# Designing a minibinder against a Bacteroidales DUF4251 domain-containing protein

Target sequence: MRKQAITAVMLGYFTACLGQGPWKLNLHCQEENINLKLDLYEESISVPGLEDFGPMNGFLGGNIYGVWYVAGFDIKNERSANITIANDLGSEDQKLTLTQTSDSTYMLKFLGHNFVKRVQGKKLVKIPSEMEMRVKPL

Starting binder: MSEELEERVQKFLRKFLRRYERYNKPDEEKREIAKKIMRKLARKAEKRGVEFSEELEEEIEEFFGQ

Here is the predicted structure of the unmutated complex.
């Protein structure tokens, strides 16, 4: 009876809501000193080192090697989005999920192989594949 | 001014293509993602008024034809 749950295609619904909602965020993971700035409604985020291309949908930054800009996204529902990031040299990309876990927290999970790293001494070391992010003022 | 912006953007895109060839070309999923990223970056550059050299245009066309 309820076996035909149809997952609605999110693009049509979110087009009407551009500019508002839970996907304009400034997120911070204190344990890792990592930031994720997002605006999935419009390209309003200036990405450090990529200013020549104009504003984008966001970037992952902080205690990581390189700058990872938002290259694509798919909002699944009001609490979950899939995001594709790419490094500023274009040599790597990474998919992640971002899930709201409370009014002020999100869980970031890298899907599959995690290419995001930080400098530790003379080496590049992978960052955690999951981290809790806290909402900060915009 | 605009010539400096064009030089920086074209240099970035050539570096992108070079690193893609080195690291991502054999992987079909990575290749398709890289094409989407290049298309996005090229469109953003065009919105900024950047004109690509003939050499870069040929490189980009080859990239999309892979």
């Amino acid at each position: 009876m309820r076996k035909q749950a149809i997952t609605a295609v999110m693009l049509g619904y979110f087009t009407a809501c551009l500019g508002q909602g839970p996907w304009k965020l400034n997120l911070h993971c204190q344990e890792e000193n990592i930031n994720l700035k997002l605006d999935l409604y419009e390209e309003s985020i200036s990405v450090p080192g990529l200013e020549d291309f104009g504003p984008m949908n966001g970037f992952l930054g902080g205690n990581i090697y390189g700058v990872w800009y938002v290259a694509g996204f798919d909002i699944k529902n009001e609490r979950s989005a899939n995001i594709t990031i790419a490094n500023d040299l274009g040599s790597e990309d990474q998919k992640l999920t971002l899930t709201q876990t409370s009014d002020s927290t999100y869980m970031l999970k890298f899907l599959g192989h995690n290419f995001v790293k930080r400098v530790q001494g003379k080496k590049l070391v992978k960052i955690p594949s999951e981290m809790e992010m806290r909402v900060k003022p915009l | 001014m605009s010539e400096e912006l064009e030089e920086r953007v074209q240099k970035f895109l050539r570096k992108f293509l070079r690193r893609y060839e080195r690291y991502n070309k054999p992987d079909e999923e990575k290749r398709e993602i890289a094409k989407k990223i290049m298309r996005k970056l090229a469109r953003k550059a065009e919105k900024r008024g950047v004109e690509f050299s003939e050499e870069l245009e040929e490189e980009i066309e080859e990239f999309f034809g892979q």

All structures and binding effects described here are computed predictions, not experimental findings.

## L to S at position 13

L to S at position 13 of the binder: a far worse predicted binder. L13, in helix 1, packs against the target's F53, and with serine the complex cannot be modelled confidently. A small hydroxyl side chain is probably poor cover for that aromatic ring.

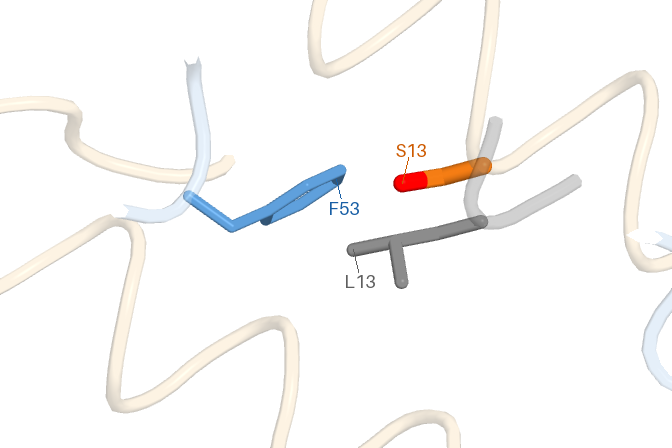
L to S at position 13 beside target F53, with the old side chain gray, the new one orange and target residues blue. Here and below, any dashes link polar atoms that lie close in one sampled model; some don't hold up in repeat predictions, and the text doesn't count them.

## F to N at position 16, N to L at position 24

With F to N at position 16 and N to L at position 24, the complex has lower predicted affinity. Both sit in helix 1, where F16 rests on target G90 and N24 hydrogen-bonds to the backbone of target S91. The variant has no reliable placement, and either substitution could be responsible.

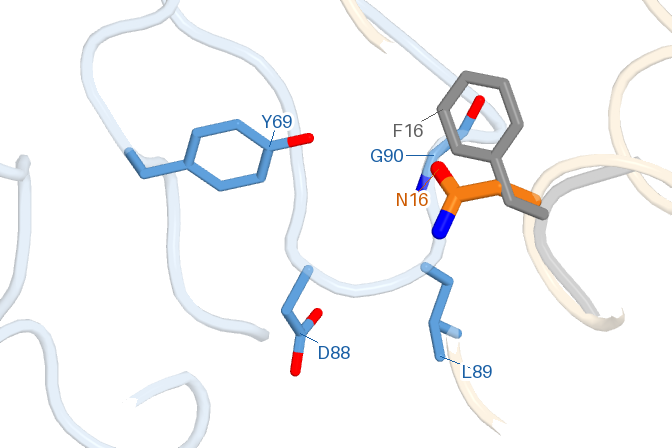
F to N at position 16, overlaid on the earlier pose, with target Y69, D88, L89 and G90.

## V to I at position 9, I to D at position 33

V to I at position 9 plus I to D at position 33, against the starting design: predicted advantage to the variant, and both carry forward. The larger I9 keeps target F53 and also reaches D52. In helix 2, I33 lay against target D93; D33 sits uncomfortably near that like charge but forms a salt bridge with target K95, replacing the one from binder E29. Either substitution may supply the gain.

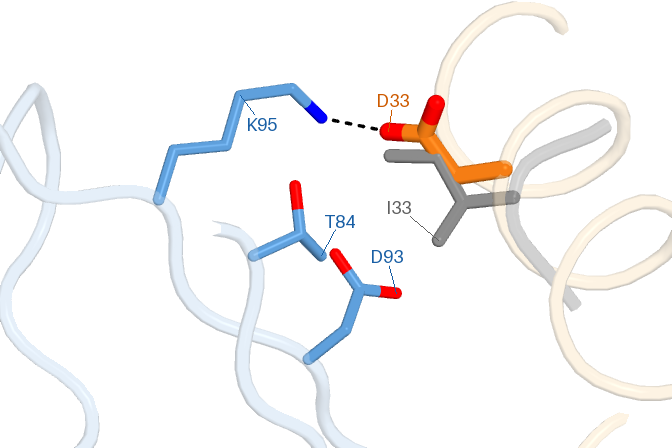
I to D at position 33, with target T84, D93 and K95.

## N to P at position 24, R to G at position 48

As for N to P at position 24 with R to G at position 48, the binder is expected to bind far worse, and its position becomes uncertain. Proline cannot donate N24's hydrogen bond to target S91. Glycine removes the helix 2 arginine that hydrogen-bonds to the backbone of target E51 and D52 and leans on F53. Both residues also tend to destabilize helices.

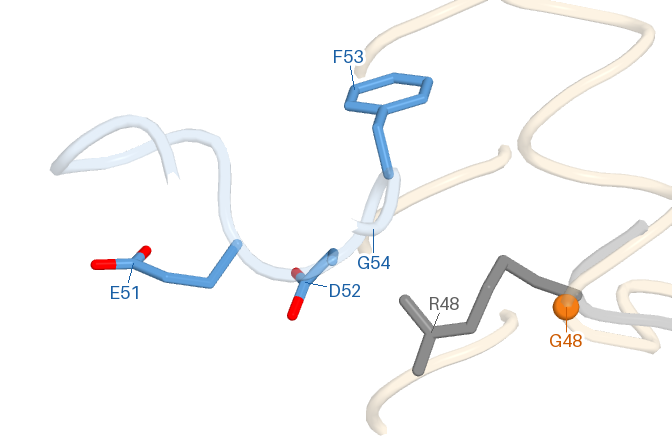
R to G at position 48, with target E51, D52, F53 and G54.

## R to T at position 8, L to D at position 41

R to T at position 8 with L to D at position 41 greatly weakens predicted binding. No convincing complex emerges. Threonine cannot keep R8's salt bridge to target D52, and aspartate puts a charge where L41 meets the target's F53 and Y69 rings. Both are plausible costs.

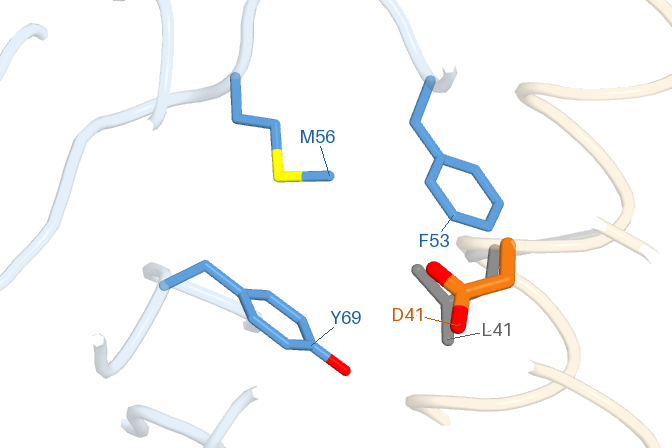
L to D at position 41, overlaid on the earlier pose, with target F53, M56 and Y69.

## F to M at position 12, L to V at position 41

F to M at position 12 and L to V at position 41: a far worse predicted binder, with no dependable pose. F12 lies against target L50 and F53, and L41 against F53 and Y69. Both replacements are hydrophobic, so shape and reach probably matter at one or both sites.

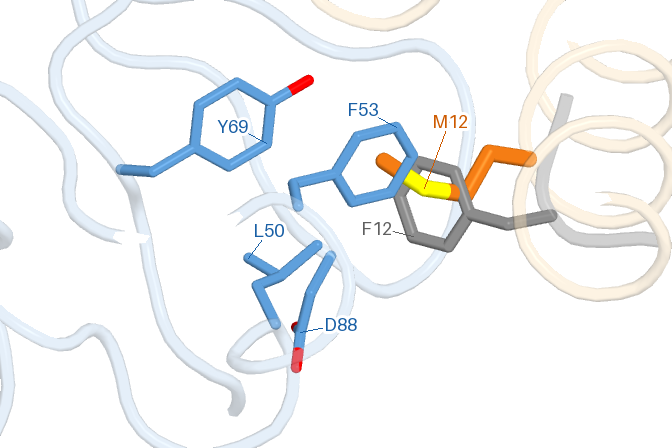
F to M at position 12, overlaid on the earlier pose, with target L50, F53, Y69 and D88.

## D to N at position 33, R to M at position 48

Combining D to N at position 33 with R to M at position 48 sharply reduces computed affinity. Neutral N33 loses the salt bridge to target K95. M48 packs against target D52 and F53 but gives up arginine's backbone hydrogen bonds, while binder K30 loses its hold on target D93. Polar anchors disappear at both ends of helix 2, which may explain the drop.

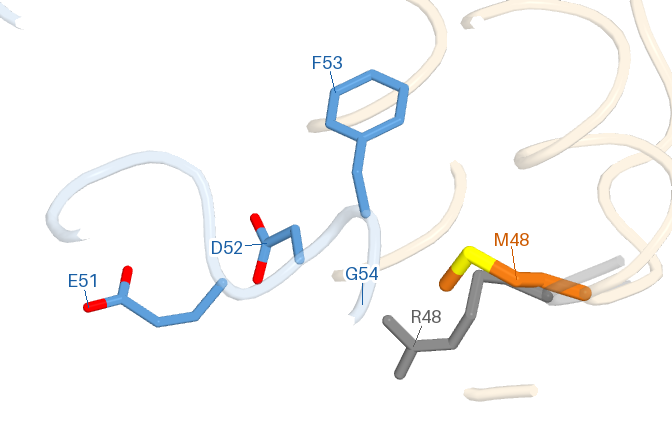
R to M at position 48, with target E51, D52, F53 and G54.

## K to L at position 44

K to L at position 44, against the best design so far: the predictions favor the variant, which is kept. In helix 2, K44 paired with target E43, hydrogen-bonded to the P55 backbone and lay against F53 and M56. Leucine retains only the F53 and M56 packing, which probably suits an uncharged side chain better. Binder K47 picks up the E43 salt bridge.

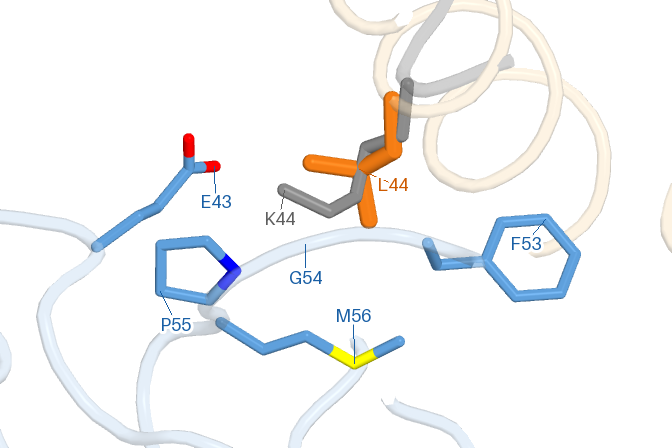
K to L at position 44, with target E43, F53, G54, P55 and M56.

## A to M at position 45

With A to M at position 45, the binder ends up far weaker in the predictions. Alanine only grazes target F53. Methionine packs against it, but neighboring L44 loses that ring and binder R43 loses its salt bridge to target E43. The extra bulk seems to disrupt the existing fit.

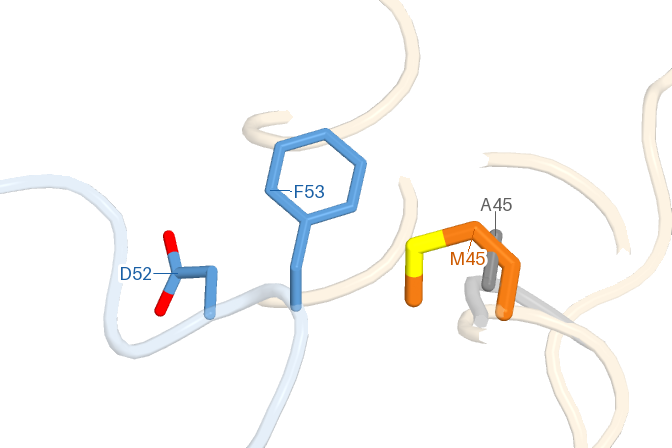
A to M at position 45, with target D52 and F53.

## K to N at position 15

K to N at position 15 has little effect on predicted binding and is not kept. K15, in helix 1, only brushes target L89, and asparagine makes no consistent contact, so there seems little to lose.

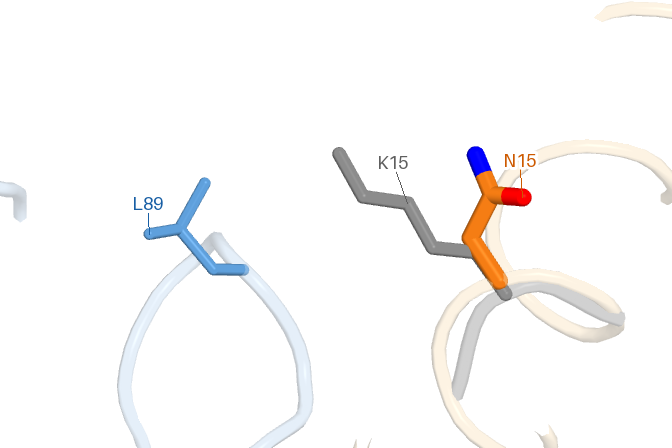
K to N at position 15, with target L89.

## F to V at position 16

F to V at position 16: a worse predicted binder. The ring covers target G90, which valine hardly reaches, and binder I37 also loses target Y69. Glycine leaves its backbone exposed, so a large, flat partner probably fits best, consistent with the earlier asparagine variant.

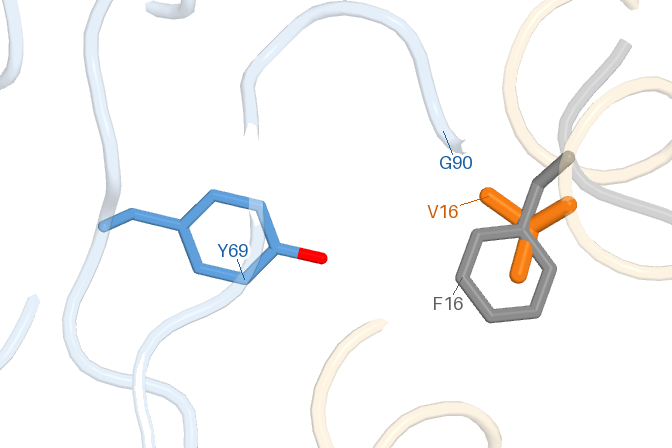
F to V at position 16, with target Y69 and G90.

## K to F at position 15, D to A at position 33

The variant with K to F at position 15 and D to A at position 33 has much lower modelled affinity and no trustworthy pose. Alanine cannot pair with target K95, while phenylalanine adds bulk near target L89. That asparagine was tolerated at 15 does not clear a ring there, so the cause remains open.

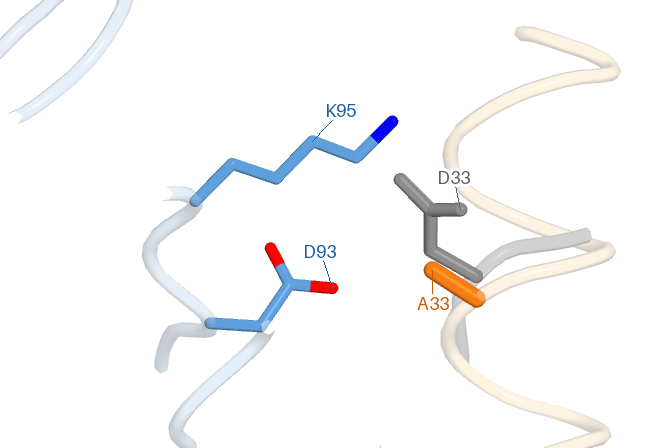
D to A at position 33, with target D93 and K95.

## I to Q at position 37, R to L at position 43

I to Q at position 37 with R to L at position 43, against the best design so far: a large predicted advantage to the existing design. I37, midway along helix 2, touches target Y69, A71, A86 and D93; polar glutamine keeps only A86. Leucine forfeits binder R43's salt bridge to target E43. Either loss could matter.

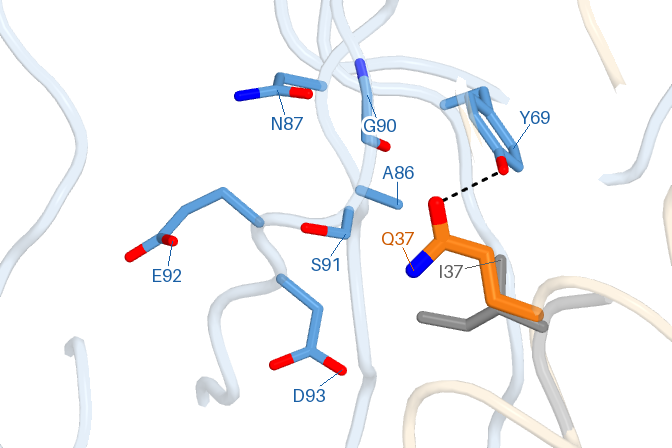
I to Q at position 37, with target Y69, A86 and the N87 to D93 stretch.

## R to H at position 19

As for R to H at position 19, the binder is expected to bind about as well as before, and arginine stays. This helix 1 residue rests on the target loop at L89 and S91. Histidine keeps only S91, apparently at little cost.

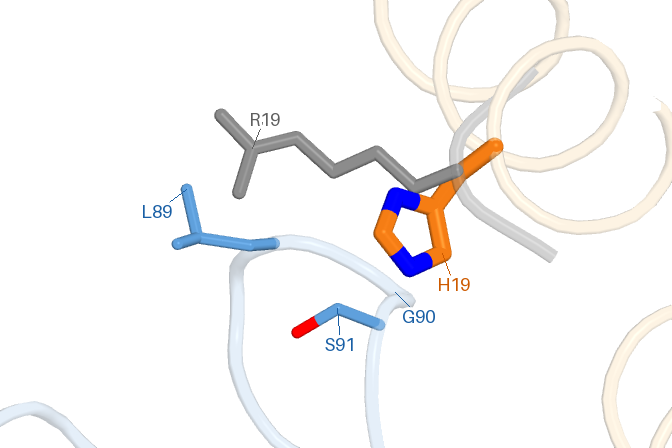
R to H at position 19, with target L89, G90 and S91.

## F to M at position 12, D to H at position 33

F to M at position 12 with D to H at position 33 severely weakens predicted binding, leaving the pose unresolved. The ring against target L50 and F53 goes, as does the negative charge facing K95. Both M12 variants fare badly, but neither isolates that substitution.

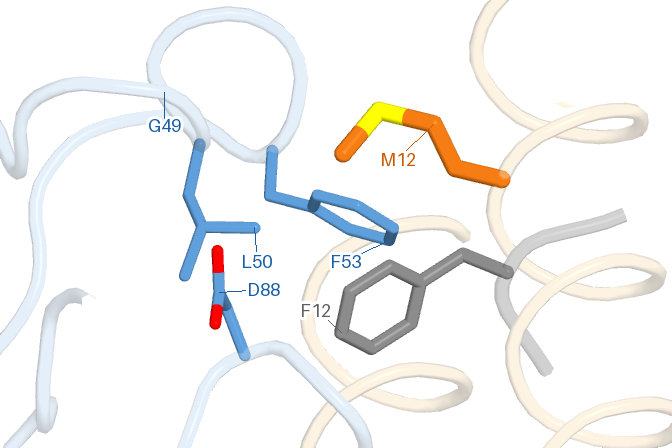
F to M at position 12, with target G49, L50, F53 and D88.

## N to F at position 24, K to M at position 36

N to F at position 24 and K to M at position 36: a far better predicted binder, and both carry forward. F24 trades the backbone hydrogen bond to target S91 for packing along S91, E92 and D93. In helix 2, K36 had no stable partner, whereas M36 settles on target A71 and T84, although binder I37 loses Y69, A71 and D93. New nonpolar coverage probably drives the gain, but the two contributions cannot be separated.

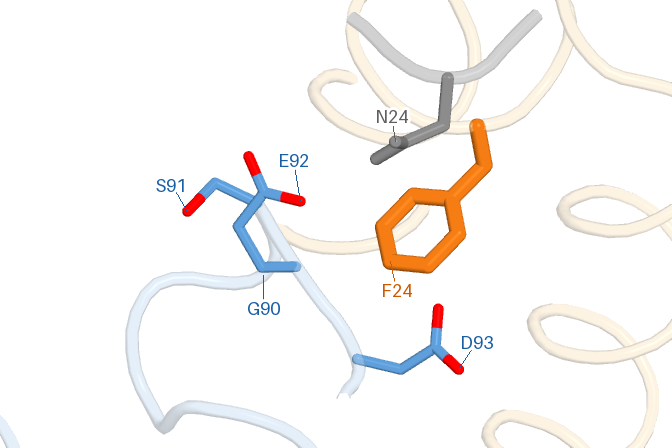
N to F at position 24, with target G90, S91, E92 and D93.

## L to R at position 5, F to L at position 63

Together, L to R at position 5 and F to L at position 63 are roughly neutral for computed affinity, and neither is kept. Early in helix 1, R5 packs against target D52 as leucine did, without forming a salt bridge. Position 63, in helix 3, has no lasting target contact with either residue.

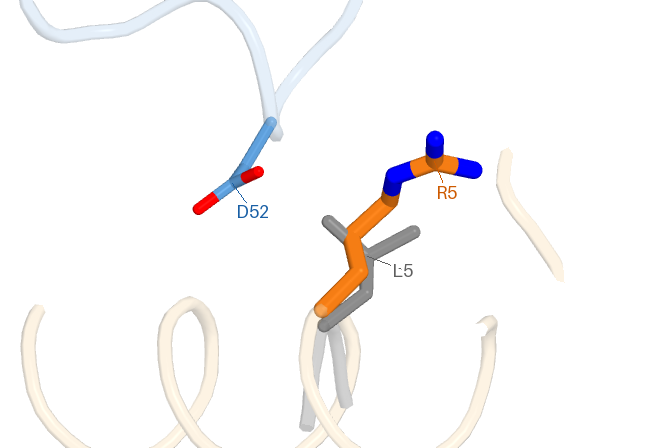
L to R at position 5, with target D52.

## F to L at position 12, M to L at position 36

F to L at position 12 with M to L at position 36, against the best design so far: the variant is predicted to bind worse. L12 keeps target F53 but loses L50 and D88, although binder F16 now touches all three. L36 no longer holds target A71 and T84. Shorter reach at either position could explain the result.

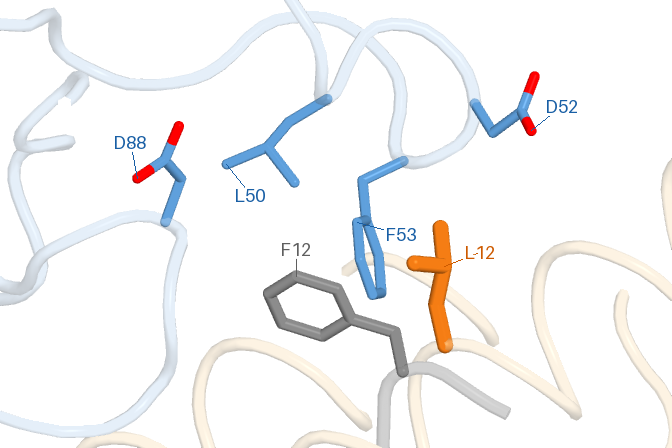
F to L at position 12, with target L50, D52, F53 and D88.

## What this target wants from a binder

The best design overall carries V to I at position 9, I to D at 33, K to L at 44, N to F at 24 and K to M at 36. It is predicted to bind far better than the starting design, with a confidently modelled interface.

Final binder: MSEELEERIQKFLRKFLRRYERYFKPDEEKREDAKMIMRKLARLAEKRGVEFSEELEEEIEEFFGQ

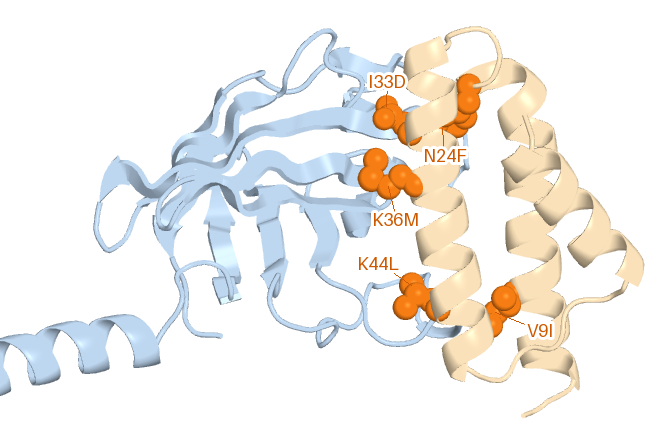
The final complex, with the target pale blue, the binder pale orange and side chains that differ from the start as orange spheres.

The predictions favor a snug hydrophobic collar around target F53, made from binder I9, F12, L13, L41 and L44. They also favor a ring at binder position 24 along target S91 to D93, and a long, flexible nonpolar residue at 36 over target A71 and T84. Binder F16 and I37 appear worth keeping too, although F16 no longer shows its G90 contact in the final model.

Around that core, the favored designs pair charges: binder R8 with target D52, K30 with E92 and D93, D33 with K95, and K40, R43 and K47 with E43. Binder R48 adds hydrogen bonds to the target backbone at E51 and D52. Many of these preferences rest on paired substitutions or modelled contacts alone, and so are tentative.

The predictions argue against small or polar residues in the collar, shrinking F16, adding bulk at 45, and giving up D33 or R48. Binder positions 5, 15, 19 and 63 look more forgiving, though only for R, N, H and L respectively.